Designing a minibinder for a Vibrio DUF2726 protein

An arginine just short of the C-terminus marks one end of the binding site on this target, a DUF2726 domain-containing protein from Vibrio. From there, the site runs across an isoleucine-rich helix to a strand bearing several tyrosines.

Target sequence: MDTTQDNLRKALDKSPLYKRSILNKSERNVYFALKKLTNSFKGEFYIYPQINLGEIISAPDSPTGTAAYSAINSKRVDFCIADRHFNPIAVIEFQGEGHFQGDAKLRDDIKYKAATKAGIYYEPIYDSELSRLDVVLETRLKPILDIANIKNRP

Starting binder, a helical design of 89 residues: DDDDEDDDDRDRNFRRAIQSLNLLTQIIEERRKRRRRNGDDDDDDDDDFEMVEIFLKFLPSLTFSSKQLEELLKLLEDLFRLLRRAARR

In silico complex, binder last:
Amino acid sequence: MDTTQDNLRKALDKSPLYKRSILNKSERNVYFALKKLTNSFKGEFYIYPQINLGEIISAPDSPTGTAAYSAINSKRVDFCIADRHFNPIAVIEFQGEGHFQGDAKLRDDIKYKAATKAGIYYEPIYDSELSRLDVVLETRLKPILDIANIKNRP
Amino acid sequence: DDDDEDDDDRDRNFRRAIQSLNLLTQIIEERRKRRRRNGDDDDDDDDDFEMVEIFLKFLPSLTFSSKQLEELLKLLEDLFRLLRRAARR
């Protein structure tokens, strides 16, 4: 009945598929530095790699909300830190071969705009910063996590 | 070594300050909406000020341009207006 699904099944039959690591080597370094930081909070935060923004940001059921959601539902970030209630606190994007291109360019970035508007802290990590990740994450993220702990007090 | 890298660090720190301040304002607004049942139990107000203290303590002490400072001060004014409203007004 649904020939689209049958075509997909046939495509799967015709090609091998292979598993791959969730994170490349540079991304793993970021993950372990994040883990070191979140471990200091004794289970108050979780790290989720490879998160689609449409899973952590919602929009109203309206024409403008639908358009806004369409801008982000195909976008992914490398990491999301969530609190013990599974609320997103921060997202981290490793910029690999990219360079910091100035404040105006970052403010126009779709992922940056969406996270900021939703109340999620957005931190880009650049290749030049990999040698000092612990200091970078401590300086930039620890205050955000400290604030989130206060926010979550009963 | 060079003064141009100091300007880039200033701009990055300003951006982080702005993002953090907007986030802090949203957190306080959302927290107040969830717990608006009484104004006499003001442990929430102490938490709000503690969060602001954390932000200010970790805010970089780098210099800002006049335009950057004006933008930051507008956001700070909005935050302090929120704090007054949430406490008693």

All structures and outcomes here come from computational prediction, and real binding may differ. Each variant is made from, and compared with, the best design so far, called the template.

Is R12M bad news for binding?

Prediction: No, good news: modelled binding rises, and this variant becomes the template. In the binder's first helix, R12 rests against target F100, whereas methionine also reaches L106 and P124. A flexible, uncharged chain plausibly suits this nonpolar patch in the present design, although binder R31 loses its hydrogen bond to the target K151 backbone.

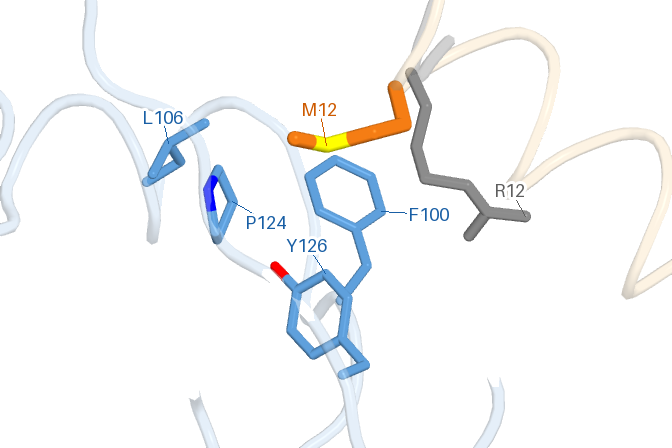
R12M, with the old side chain gray, the new one orange, and target F100, L106, P124 and Y126 blue. Dashes in these pictures mark polar contacts in a single prediction; the text goes by what most predictions agree on, which may be fewer bonds.

Does R16I/L23M/E50Q weaken binding?

Prediction: Yes, predicted binding falls sharply. Binder position 16 loses its salt bridge to target E123, and position 23 shifts from target G119 to I144. In the binder's second helix, Q50 offers target R153 a hydrogen bond in place of a salt bridge. The lost charge pairs may be responsible, but the substitutions cannot be judged separately.

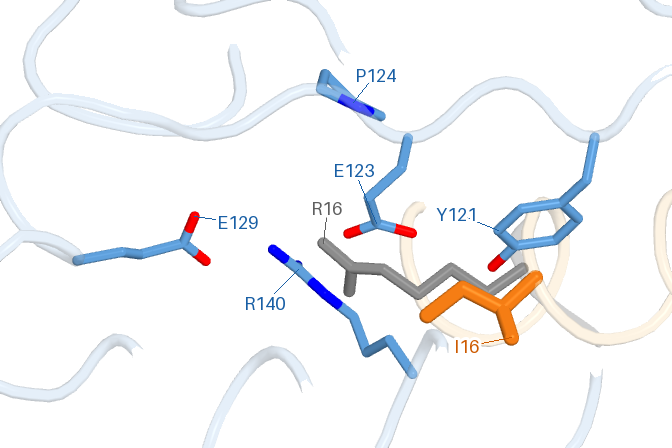
R16I beside target Y121, E123 and R140.

Could you say whether E50F is a favorable change?

Prediction: No, it is computed to be very unfavorable. Binder E50 lies against target I150 and pairs with R153. Phenylalanine cannot supply that negative charge, a likely cause, though the variant cannot be placed reliably enough to show its contacts.

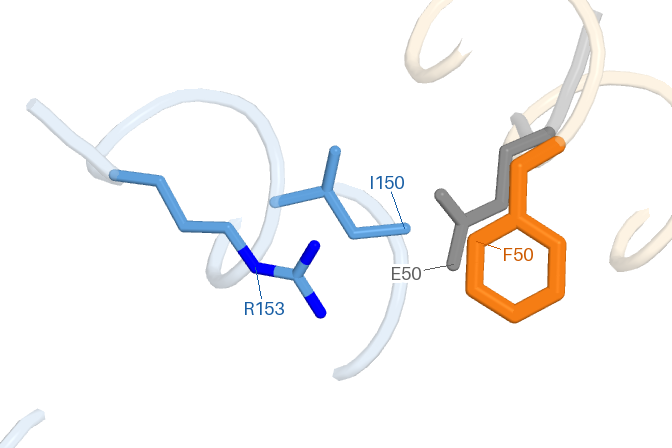
E50F with target I150 and R153.

Does R15Y/Q26T/M51Q gain or lose affinity relative to the template?

Prediction: It loses a great deal of predicted affinity. In the template, binder R15 pairs with target D103 and touches L106, R107 and Y112. Binder Q26 grazes target T116 and G119, while binder M51 covers target I147, I150 and K151. The variant's placement is uncertain, but removing a charge pair and putting a polar group against isoleucines could both hurt.

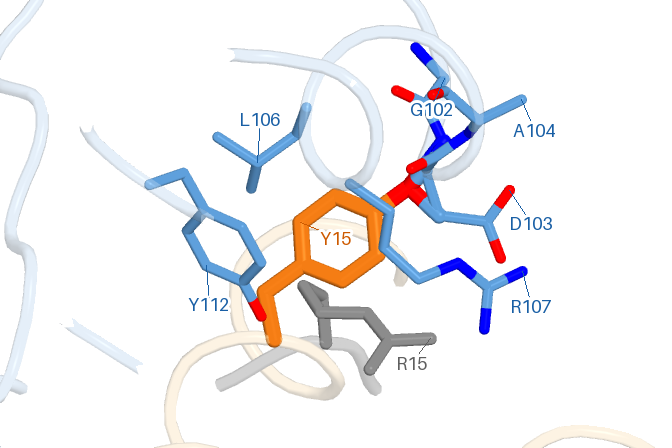
R15Y among target D103, L106, R107 and Y112.

Does E30Q/E50R improve on the template?

Prediction: No, expected binding declines steeply. Binder position 30, previously without a consistent partner, now brushes target K151. Binder R50 only skims target I150 and loses the bridge to R153, whose positive charge probably repels it. Binder M12 also slips off target P124.

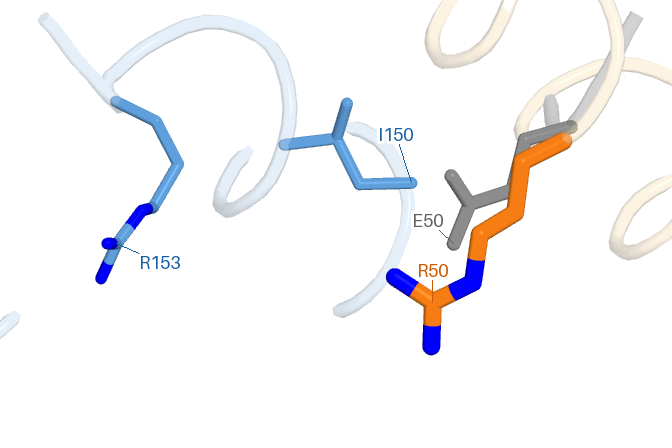
E50R near target I150 and R153.

Would R16S/Q19V bind less well than the template?

Prediction: Yes, it is expected to bind less well. Binder position 16 trades its salt bridge with target E123 for a hydrogen bond to Y121. Valine at 19 still touches target Y121 but cannot make glutamine's hydrogen bond to the Y122 backbone, and binder I54 leaves target P143 and I147. New bridges from binder D9 to target R132 and R140, near the like-charged E129, apparently fail to compensate.

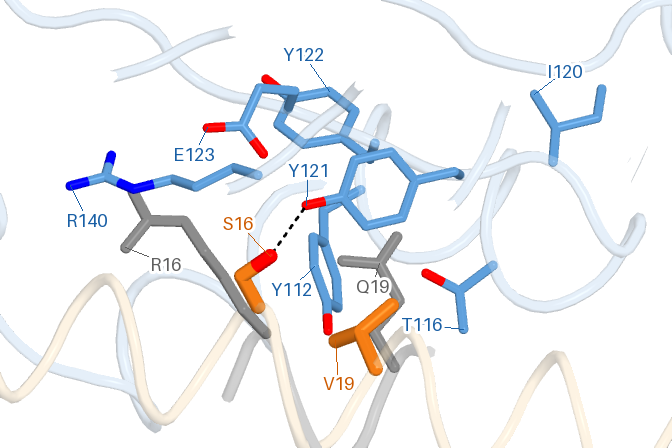
R16S/Q19V with target Y121, Y122, E123 and R140.

Is L23R/E50D bad news for binding?

Prediction: Yes, modelled binding suffers badly, and no dependable arrangement of the complex emerges. Binder L23, which lies against target G119, becomes charged in largely nonpolar surroundings. Aspartate keeps the charge at position 50 but may be too short to meet target R153. Either could explain the loss.

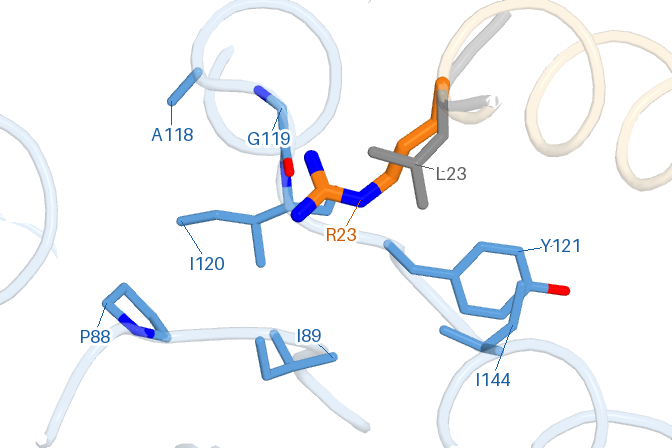
L23R, laid onto the earlier design's pose, near target I89, G119, Y121 and I144.

Does Q19V/F58R weaken binding?

Prediction: Yes, computed binding is far weaker. Valine removes the amide that bonds to the target Y122 backbone, and arginine replaces a second-helix ring resting on target T139 and P143. Both losses look costly, but the variant's position is too uncertain to read new contacts.

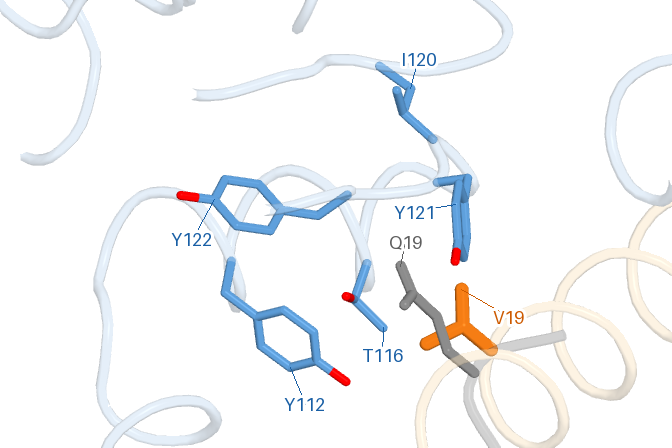
Q19V facing target Y112, Y121 and Y122.

Is E50M a favorable change for binding?

Prediction: No, it is predicted to be strongly unfavorable. Methionine keeps the contact with target I150 but gives up the salt bridge to R153. As the only substitution, it suggests that nonpolar contact here cannot replace the charge pair.

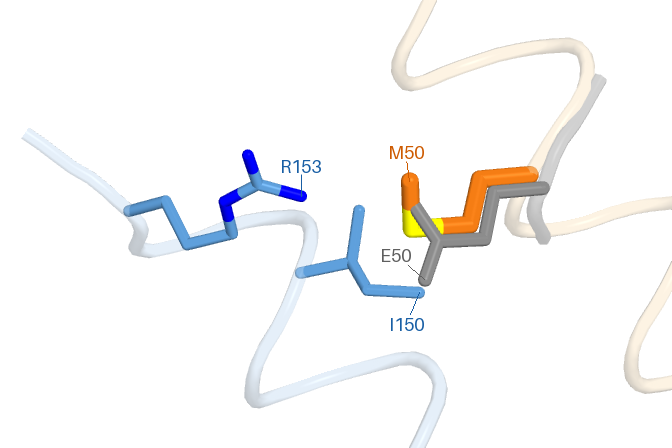
E50M alongside target I150 and R153.

Does M12F gain or lose affinity?

Prediction: It loses much of its expected affinity. Phenylalanine retains target F100, L106 and P124 and adds Y126, while binder R31 regains its bond to the target K151 backbone. Binder R16 no longer presses against target E123, but the contacts do not readily explain so large a drop.

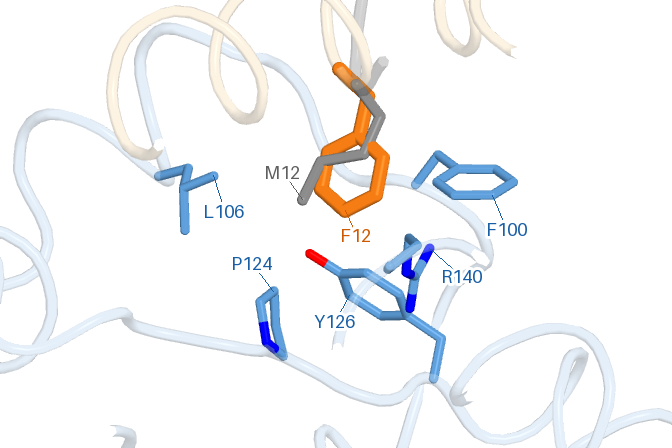
M12F among target F100, L106, P124 and Y126.

Compared with the template, does E50D/M51V improve binding?

Prediction: No, predicted binding declines severely, with no trustworthy placement of the binder. Both side chains become shorter, so position 50 may fall short of target R153, and position 51 may cover less of target I147, I150 and K151.

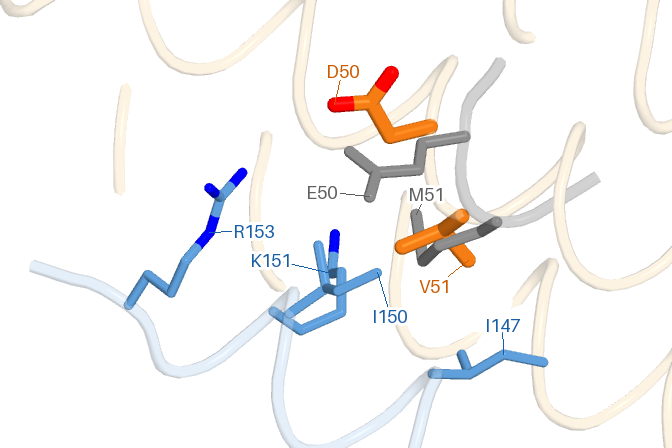
E50D/M51V with target I147, I150, K151 and R153.

Would L23F/E50Y bind less well?

Prediction: Yes, it is modelled to bind far less well. Binder position 23 moves from target G119 to I89, I144 and I147, and binder R16 gains a hydrogen bond to the target P124 backbone. Tyrosine at 50 keeps target I150 but forfeits the R153 bridge, which probably outweighs those additions.

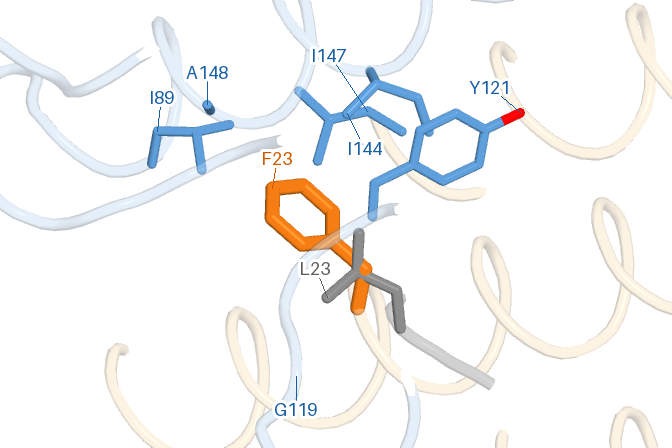
L23F near target I89, G119, I144 and I147.

Is S20A/L23I/D43K bad news for binding?

Prediction: No, computed binding rises, and all three substitutions join R12M in the template. Isoleucine at 23 keeps target G119 and adds Y121, perhaps because its branched shape fits against the ring. Position 20 goes from grazing target Y121 and I144 to grazing only I144, and binder loop position 43 has no lasting partner before or after. Binder R31 again bonds to the target K151 backbone. No single substitution can take the credit.

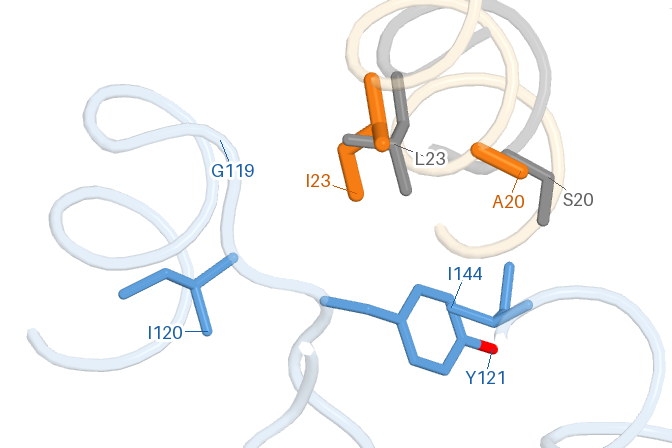
S20A/L23I beside target G119, Y121 and I144.

Does R15V/E50W weaken binding?

Prediction: Yes, expected binding drops greatly. In this template, binder R15 pairs with target D109 and touches Y112; valine touches D103, L106 and Y112 without any charge pair. Tryptophan at 50 lies against target I150 and R153 but likewise loses a salt bridge. Added contact seems a poor exchange for these pairings.

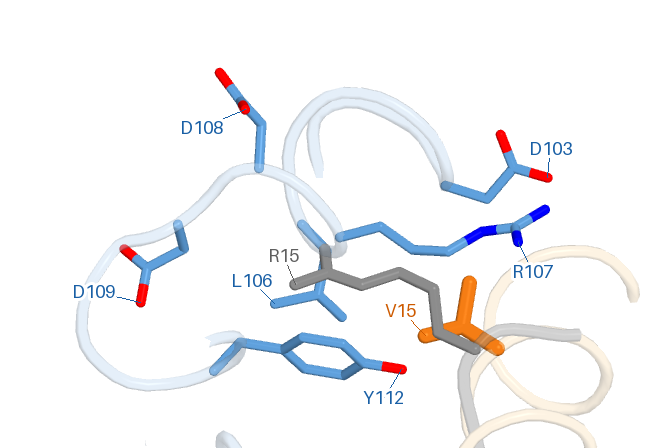
R15V with target D103, L106, D109 and Y112.

Could you say whether M12R/I27A is favorable?

Prediction: Yes, predicted binding improves, and both substitutions are kept. Binder M12, by now touching only target P124, reverts to arginine and lies against Y126. Alanine at 27 keeps the contact with target K151, which gains a salt bridge to binder E30 and contact with binder R31. R31 also bonds to the target I150 backbone. The smaller alanine may let the target's tail come closer, though its effect is not isolated, and the preference at position 12 may depend on context.

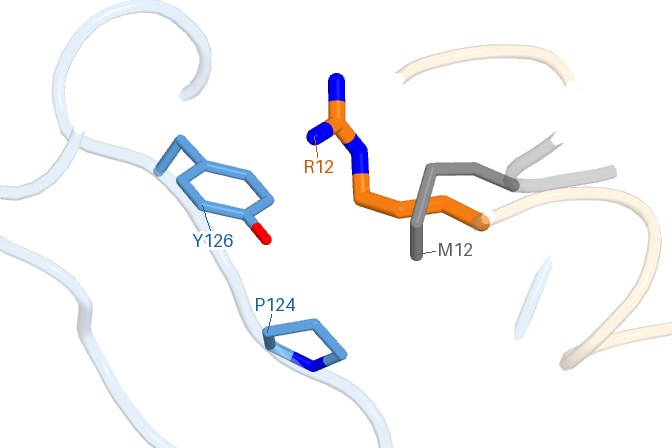
M12R next to target P124 and Y126.

The best design overall carries S20A/L23I/I27A/D43K, with position 12 back to its original arginine. It is predicted to bind far better than the start, and its interface is modelled with confidence.

Final sequence: DDDDEDDDDRDRNFRRAIQALNILTQAIEERRKRRRRNGDDDKDDDDDFEMVEIFLKFLPSLTFSSKQLEELLKLLEDLFRLLRRAARR

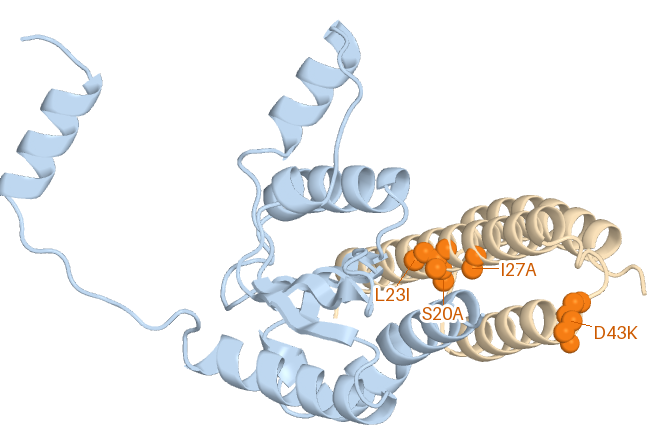
The whole final complex, with the target pale blue, the binder pale orange, and side chains that differ from the start as orange spheres.

What does this target want from a binder?

On the binder's second helix, the predictions most clearly favor glutamate at 50, which joins D47 in pairing with target R153. Beside them, nonpolar M51, I54 and F58 cover the target helix around P143, I147 and I150.

On the binder's first helix, they favor arginines at 15 and 16 for target D109 and E123, and glutamine at 19 for the target Y122 backbone. Isoleucine at 23 meets target Y121 and I144. A small residue at 27 accompanies E30, which pairs with target K151, and R31 and R34, which hydrogen-bond to the backbone of the target's tail. These preferences rest on combined substitutions and modelled contacts, so they are less certain.

The predictions argue against phenylalanine at binder position 12, where methionine or arginine can serve, and against trading salt bridges or backbone hydrogen bonds for extra nonpolar contact. Above all, they favor leaving binder E50 alone: every variant that replaces it fares far worse, including the combinations that keep its charge with aspartate.